User: The target is the UbiC transcription regulator-associated domain protein from Holdemania.

Target sequence: MNEEVFVTRQLDQFESITQALEARGFHYTYPILNQSVIEANKLISEQLQIPIATRIFSYRKLRIVEEKPRSIEQVYIEYEKVRGIEALPLENRSLYRVLREQFGYDIRRNEEEIRIVHASEEEARLLHVAEDAEILMSTGLTYLDSVKPFEYFQIVAIPSFFKFRSVTTV

Starting nanobody, numbered sequentially: DVQLQASGGGSVQAGGSLRLSCVASQNINRFIYMGWYRQVPGSQRERVALIINEDTFYAGSVEGRFTISRDNAKNSIYLQMNNLKPEDSAVYYCRAYRGRDYWGQGTQVTVSS

The predicted pose of the binder on its target:
Amino acid sequence: MNEEVFVTRQLDQFESITQALEARGFHYTYPILNQSVIEANKLISEQLQIPIATRIFSYRKLRIVEEKPRSIEQVYIEYEKVRGIEALPLENRSLYRVLREQFGYDIRRNEEEIRIVHASEEEARLLHVAEDAEILMSTGLTYLDSVKPFEYFQIVAIPSFFKFRSVTTV
Amino acid sequence: DVQLQASGGGSVQAGGSLRLSCVASQNINRFIYMGWYRQVPGSQRERVALIINEDTFYAGSVEGRFTISRDNAKNSIYLQMNNLKPEDSAVYYCRAYRGRDYWGQGTQVTVSS
């Protein structure tokens, strides 16, 4: 059996990674690596268009799919928009489902940049790749009904985990 | 058929220490990750500490006070809990994952002021 484990990411529409995994019938678990409320540094402040030191919900998880680590996801959201989220069970759950069900938030727009980076020492250990291996990095912003960003995310993944697809009509 | 046996709970005064142990019926090298969780009545279980290979991760409320460790020879993980606070009172469960979750039966920790 040589079925590849991957998620097709449609660049022209938004789809949660969890939903895509479930559609393929893959088994997954998402242990939370870190979860805390922090103060926005310069980068987070610029990305979310909020003042430096604004309180931020920081959430980092490891995606294990079919018993192998596939990606690490870091999320930043202004804490006041998700006050109370720290008391919710987030492990093994789609963050976007929690946001929709518990806060009434639906993502309306996604901006994403994808590039090749070299794994840090920690990333290499967690993803079971060679130290300094080339991996995919996706960073971006999500939006609700406002022009102001809602979420800043960073995802690193083994290259085989994501297949990107776009259809352009001219 | 994996069994996890958690022990080491008890009653202690605030500021005290306890060490929890979780012994697995199989070699713990087989698990993708293991951890400690806790639950107070009426609330969801919350992650306290997680160990993946050599890396450890902690809930913010316990960081600096609790230490998770592993002893492969004894098929065990441990949670050293220092400077305990009343809010640390809970039933503590160990967890192991490989294809599915395995949970220990829990051990009560009670911290009095």
């Amino acid at each position: 059996m040589n079925e590849e484990v991957f998620v097709t990411r449609q660049l022209d529409q938004f789809e949660s990674i969890t939903q895509a995994l479930e559609a393929r019938g893959f088994h997954y678990t998402y242990p939370i690596l870190n979860q805390s409320v922090i103060e926005a540094n310069k980068l987070i402040s610029e990305q979310l268009q909020i003042p430096i030191a604004t309180r931020i919900f920081s959430y980092r998880k490891l995606r294990i799919v079919e018993e192998k680590p596939r990606s690490i996801e870091q999320v930043y959201i202004e804490y006041e928009k998700v006050r109370g989220i720290e008391a919710l069970p987030l492990e093994n759950r789609s963050l976007y489902r929690v946001l929709r069900e518990q806060f009434g938030y639906d993502i309306r727009r996604n901006e994403e940049e994808i590039r090749i980076v070299h794994a840090s020492e920690e990333e290499a250990r967690l993803l079971h790749v060679a130290e300094d291996a080339e991996i995919l990095m996706s960073t971006g912003l999500t939006y609700l009904d406002s022009v102001k960003p809602f979420e800043y995310f960073q995802i690193v993944a083994i290259p085989s985990f994501f297949k990107f697809r776009s259809v352009t009509t001219v | 058929d994996v069994q996890l046996q958690a022990s080491g709970g008890g009653s202690v005064q605030a500021g005290g220490s306890l060490r929890l142990s979780c012994v697995a019926s199989q070699n713990i090298n087989r698990f993708i990750y293991m951890g400690w969780y806790r639950q107070v009545p009426g609330s969801q279980r919350e992650r306290v500490a997680l160990i993946i290979n050599e890396d450890t991760f902690y809930a913010g409320s316990v960081e600096g006070r609790f230490t998770i460790s592993r002893d492969n020879a004894k098929n065990s993980i441990y949670l050293q809990m220092n400077n305990l606070k009343p809010e640390d009172s809970a039933v503590y469960y160990c967890r192991a994952y490989r294809g599915r979750d395995y949970w220990g039966q829990g051990t009560q920790v009670t911290v009095s002021s």

All structures and binding outcomes here are computed rather than measured.

What do the binder edits F57Y and G99R do?

Model: The modelled interaction gets much stronger. In CDR2, Y57 keeps the ring contacts with target L33 and L126, and its hydroxyl adds a hydrogen bond to target E122. In CDR3, G99 only grazes target E67, whereas R99 rests against it and forms a backbone hydrogen bond. Binder Y97 also gains a hydrogen bond to E67. Either edit could be responsible, and both enter the template, the best design so far.

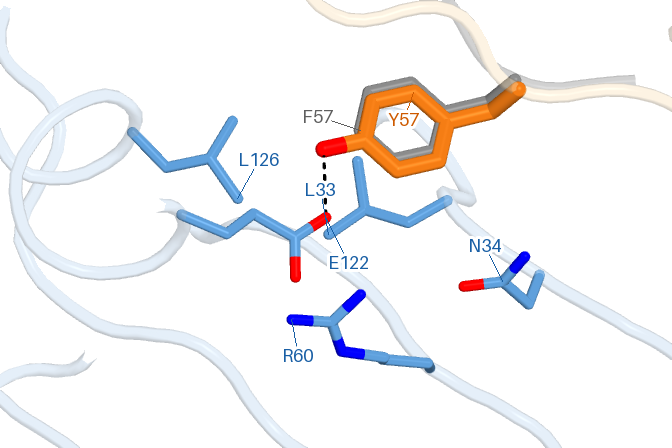
F57Y near target L33, E122 and L126, with the old side chain gray, the new one orange and target residues blue. Only one of the repeated predictions is pictured each time, with dashes for its possible hydrogen bonds; the discussion ignores those that don't recur across predictions.

User: What about I52M?

Model: It brings a large predicted loss, so the template keeps I52. This CDR2 residue sits against target L126, while the methionine variant cannot be placed reliably. A compact, branched side chain may fit here better than a long, flexible one.

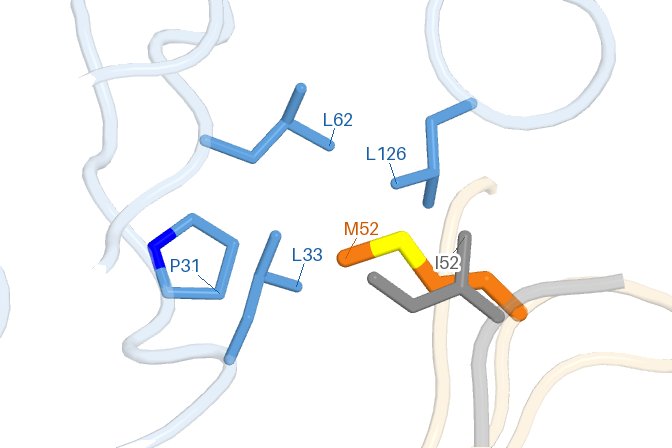
I52M with target P31, L33, L62 and L126.

User: And I32S, Y33F and Y97N together?

Model: The modelled interface deteriorates sharply. In CDR1, S32 still touches target I64 but no longer E67, and F33 lacks the hydroxyl that bonded to target T29. N97 loses the hydrogen bond to E67, as does binder R99. Binder R98 gains a salt bridge to E67, apparently too little compensation. No single edit can be blamed, and none is kept.

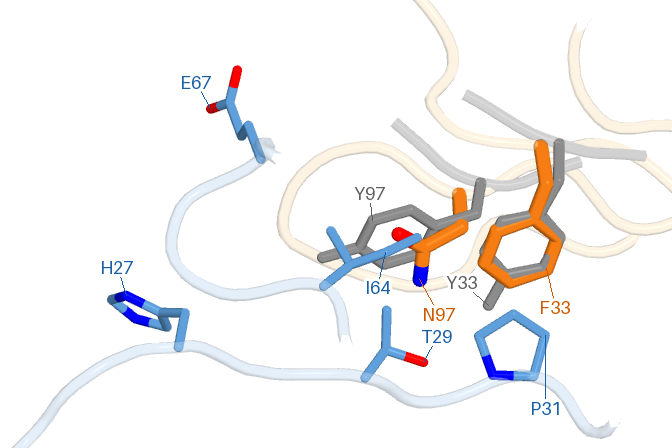
Y33F and Y97N with target T29, P31, I64 and E67.

User: How does R95K fare?

Model: Predicted affinity is essentially unchanged. Lysine preserves this CDR3 position's salt bridge to target E91, suggesting that the positive charge matters more than which residue supplies it. The template retains R95.

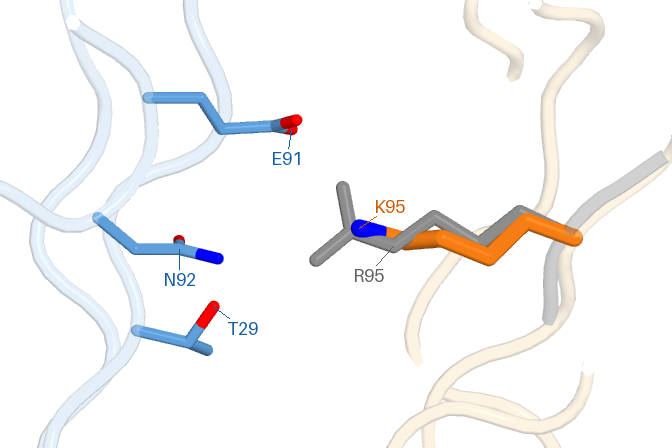
R95K with target T29, E91 and N92.

User: What happens with I32L in the binder?

Model: This is expected to enhance affinity, and L32 joins the template. Both isomers lie against target I64 and E67, so the contacts do not explain the gain. Leucine's different branching may simply fit that surface better.

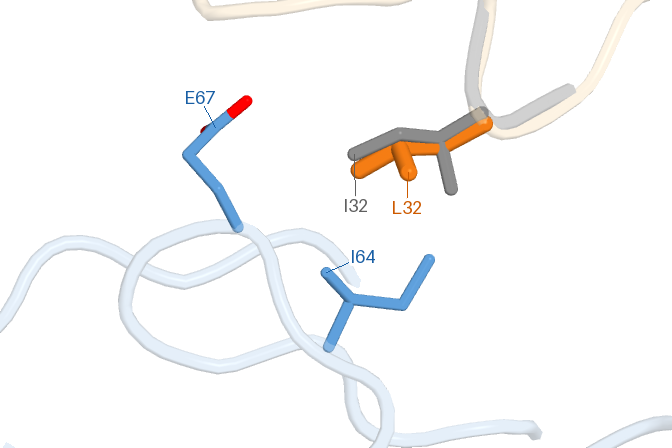
Binder I32L with target I64 and E67.

User: And L50V?

Model: The modelled interaction gets weaker. L50, in CDR2, leans on target P31, while the shorter valine loses that contact and only brushes target I32. The lost nonpolar contact is a likely cause, and L50 stays.

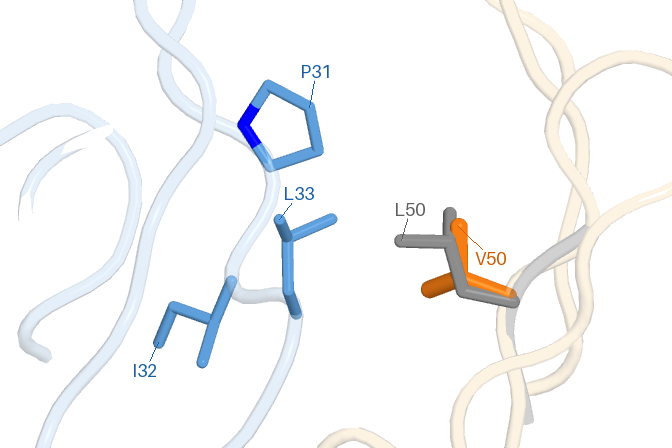
L50V with target P31, I32 and L33.

User: What comes of L50I, Y97R and R99L?

Model: A large predicted loss leaves the template as it is. There, L50 touches target P31, Y97 hydrogen-bonds to target H27 and E67, and R99 lies along E67. The variant has no dependable placement, so its contacts are unknown. Removing both the aromatic ring at 97 and the positive charge at 99 could unsettle CDR3.

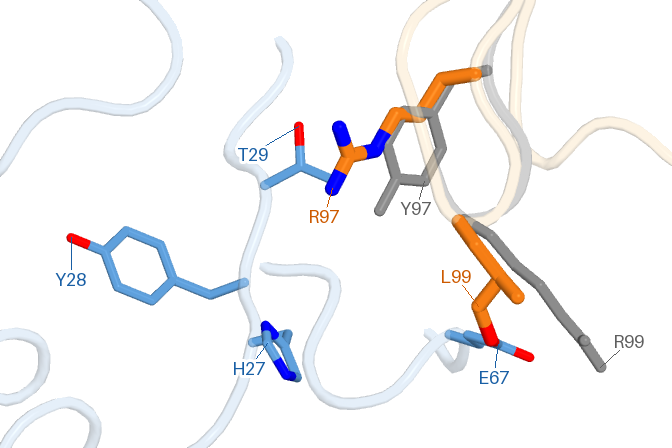
Y97R and R99L with target H27, T29 and E67.

User: How about L32K with Y33V?

Model: The pair is expected to reduce affinity greatly and is dropped. How it would sit on the target is uncertain. Lysine puts a charge where leucine meets the nonpolar target I64, and valine has neither the hydroxyl that bonds to target T29 nor the ring that covers P31 and I64. Either change could be costly.

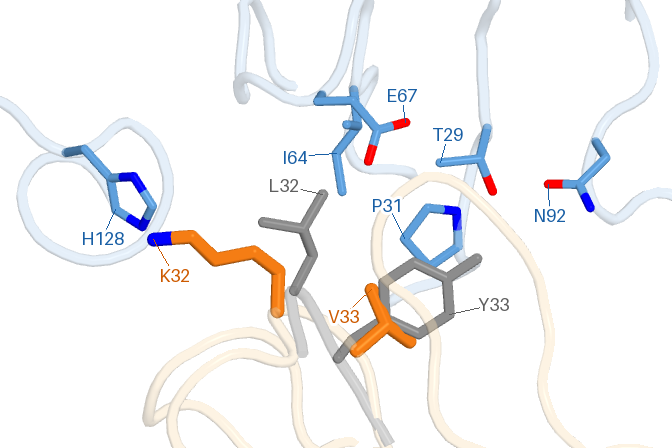
L32K and Y33V laid onto the template's pose, with target T29, P31, I64 and E67.

User: What do N53L and Y97D do?

Model: The modelled interface deteriorates badly, with no trustworthy arrangement, and neither edit is kept. N53, in CDR2, only skims target R125 and H128 in the template, whereas Y97 lies against target H27 and T29. Aspartate would remove that ring and bring a negative charge near target E67, a plausible but unisolated cause.

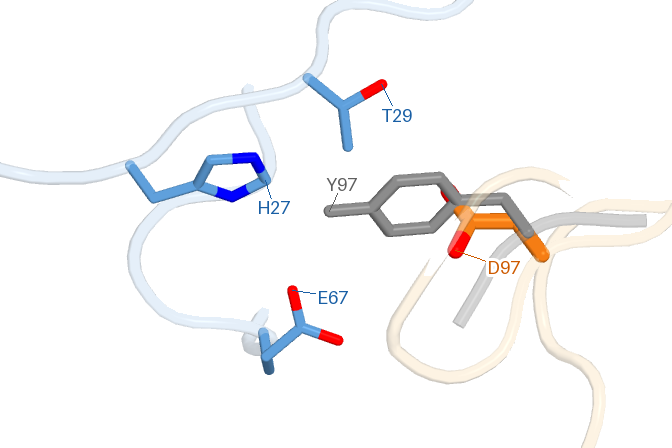
Y97D laid onto the template's pose, with target H27, T29 and E67.

User: And L50G combined with R95K?

Model: The modelled interaction gets far weaker, and the template stands. The variant's position is unresolved. Since R95K alone was neutral and kept the salt bridge to target E91, suspicion falls on glycine, which removes the side chain touching target P31 and may loosen the binder's backbone.

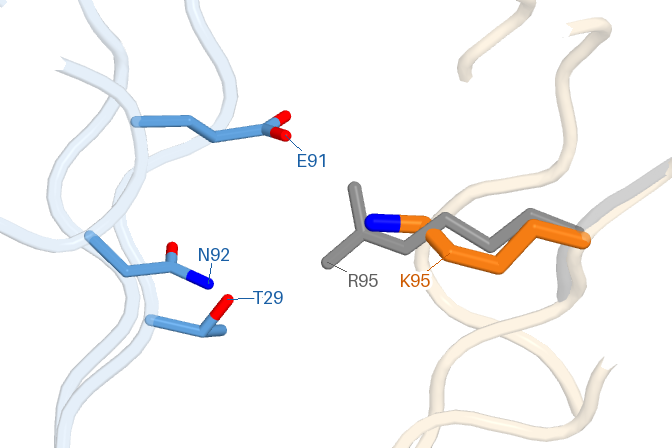
R95K laid onto the template's pose, with target T29, E91 and N92.

User: What about L32V, I52L and Y97F?

Model: They give a large predicted loss and are discarded. No reliable complex emerges, leaving the cause open. Valine shortens the side chain against target I64, leucine reshapes the one against target L126, and phenylalanine cannot make tyrosine's hydrogen bonds to target H27 and E67.

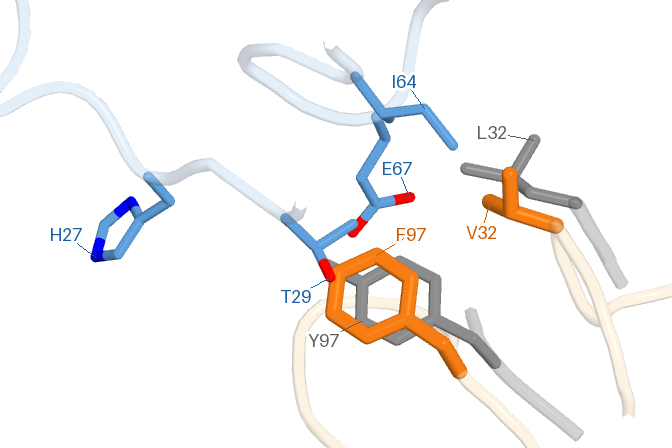
L32V and Y97F with target H27, T29, I64 and E67.

User: How do Y33F and I52T fare?

Model: Affinity is expected to fall steeply, so the template is unchanged. The binding geometry is unclear, but F33 gives up the hydroxyl that bonds to target T29, and T52 offers a smaller, more polar side chain to target L126. Their effects cannot be separated.

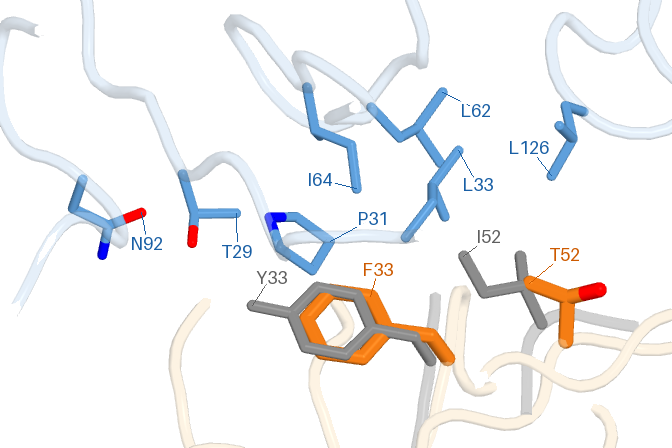
Y33F and I52T with target T29, P31, I64 and L126.

User: What happens with L50V, E54D and D55L?

Model: The modelled interface improves, and all three enter the template. Binder E54 and D55 both lose salt bridges to target R125. D54 hardly reaches it, but L55 settles against R125 and L126, where leucine can cover nonpolar carbon atoms. V50 again gives up target P31, but binder I52 now reaches P31 and L62, and binder N53 gains a backbone hydrogen bond to R125. Because L50V alone was unfavorable, the gain probably involves the edits at 54 or 55.

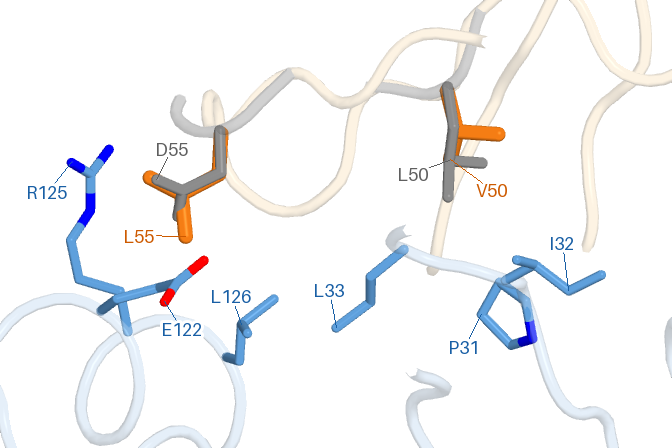
L50V and D55L with target P31, I32, R125 and L126.

User: And L55Y with R95F?

Model: The result is a large predicted loss, and both are set aside. The variant cannot be positioned with confidence. Phenylalanine cannot form the salt bridge to target E91 that both arginine and lysine make, and tyrosine may be too bulky beside target R125 and L126.

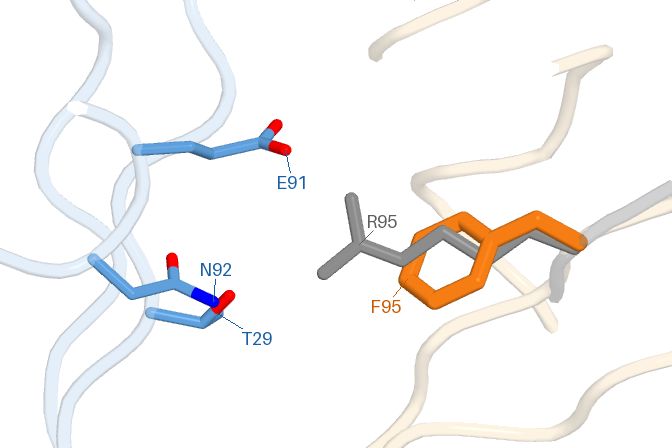
R95F laid onto the template's pose, with target T29, E91 and N92.

User: What do V50P, L55M and Y57R do?

Model: The modelled interaction gets much weaker, with no credible placement, and the template holds. Proline may distort the backbone at 50, and methionine replaces the branched side chain against target R125 and L126. Arginine removes the ring that meets target L33 and L126. Any of these could contribute.

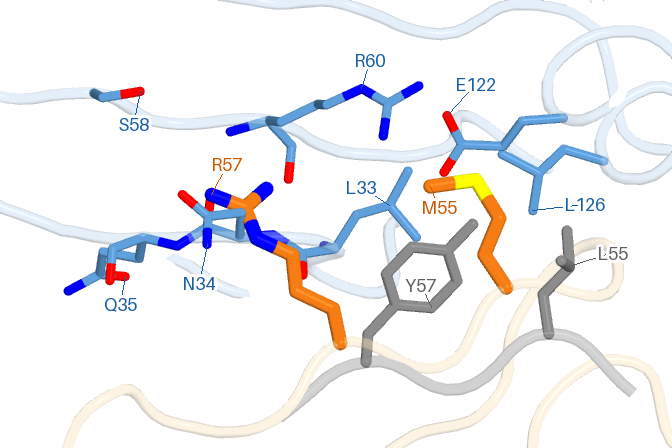
L55M and Y57R laid onto the template's pose, with target L33, E122 and L126.

User: Which design is best overall?

Model: The one carrying I32L, L50V, E54D, D55L, F57Y and G99R, a large predicted gain over the start, with a confidently modelled interface.

Final sequence: DVQLQASGGGSVQAGGSLRLSCVASQNINRFLYMGWYRQVPGSQRERVAVIINDLTYYAGSVEGRFTISRDNAKNSIYLQMNNLKPEDSAVYYCRAYRRRDYWGQGTQVTVSS

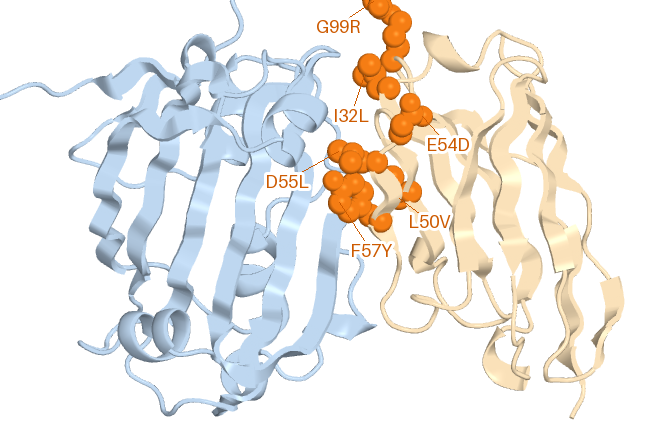
The final complex, with the target pale blue, the binder pale orange and side chains that differ from the start as orange spheres.

User: What does this target want from a binder?

Model: The predictions favor nonpolar contact reinforced by hydrogen bonds. Binder L32 and Y33 cover target I64, with Y33 also meeting P31 and bonding to T29. Binder I52, L55 and Y57 gather around target L126, and Y57 bonds to E122. Target E67 takes hydrogen bonds from binder Y97 and the R99 backbone. Target E91 pairs with a positive residue at binder 95, arginine or lysine, and bonds to framework Y37. Salt bridges to target R125 appear dispensable.

The predictions argue against methionine at binder 52 and against shortening position 50 on its own. They also disfavor replacing the tyrosines at 33, 57 and 97 or removing the charge at 95, though that evidence comes only from combined edits.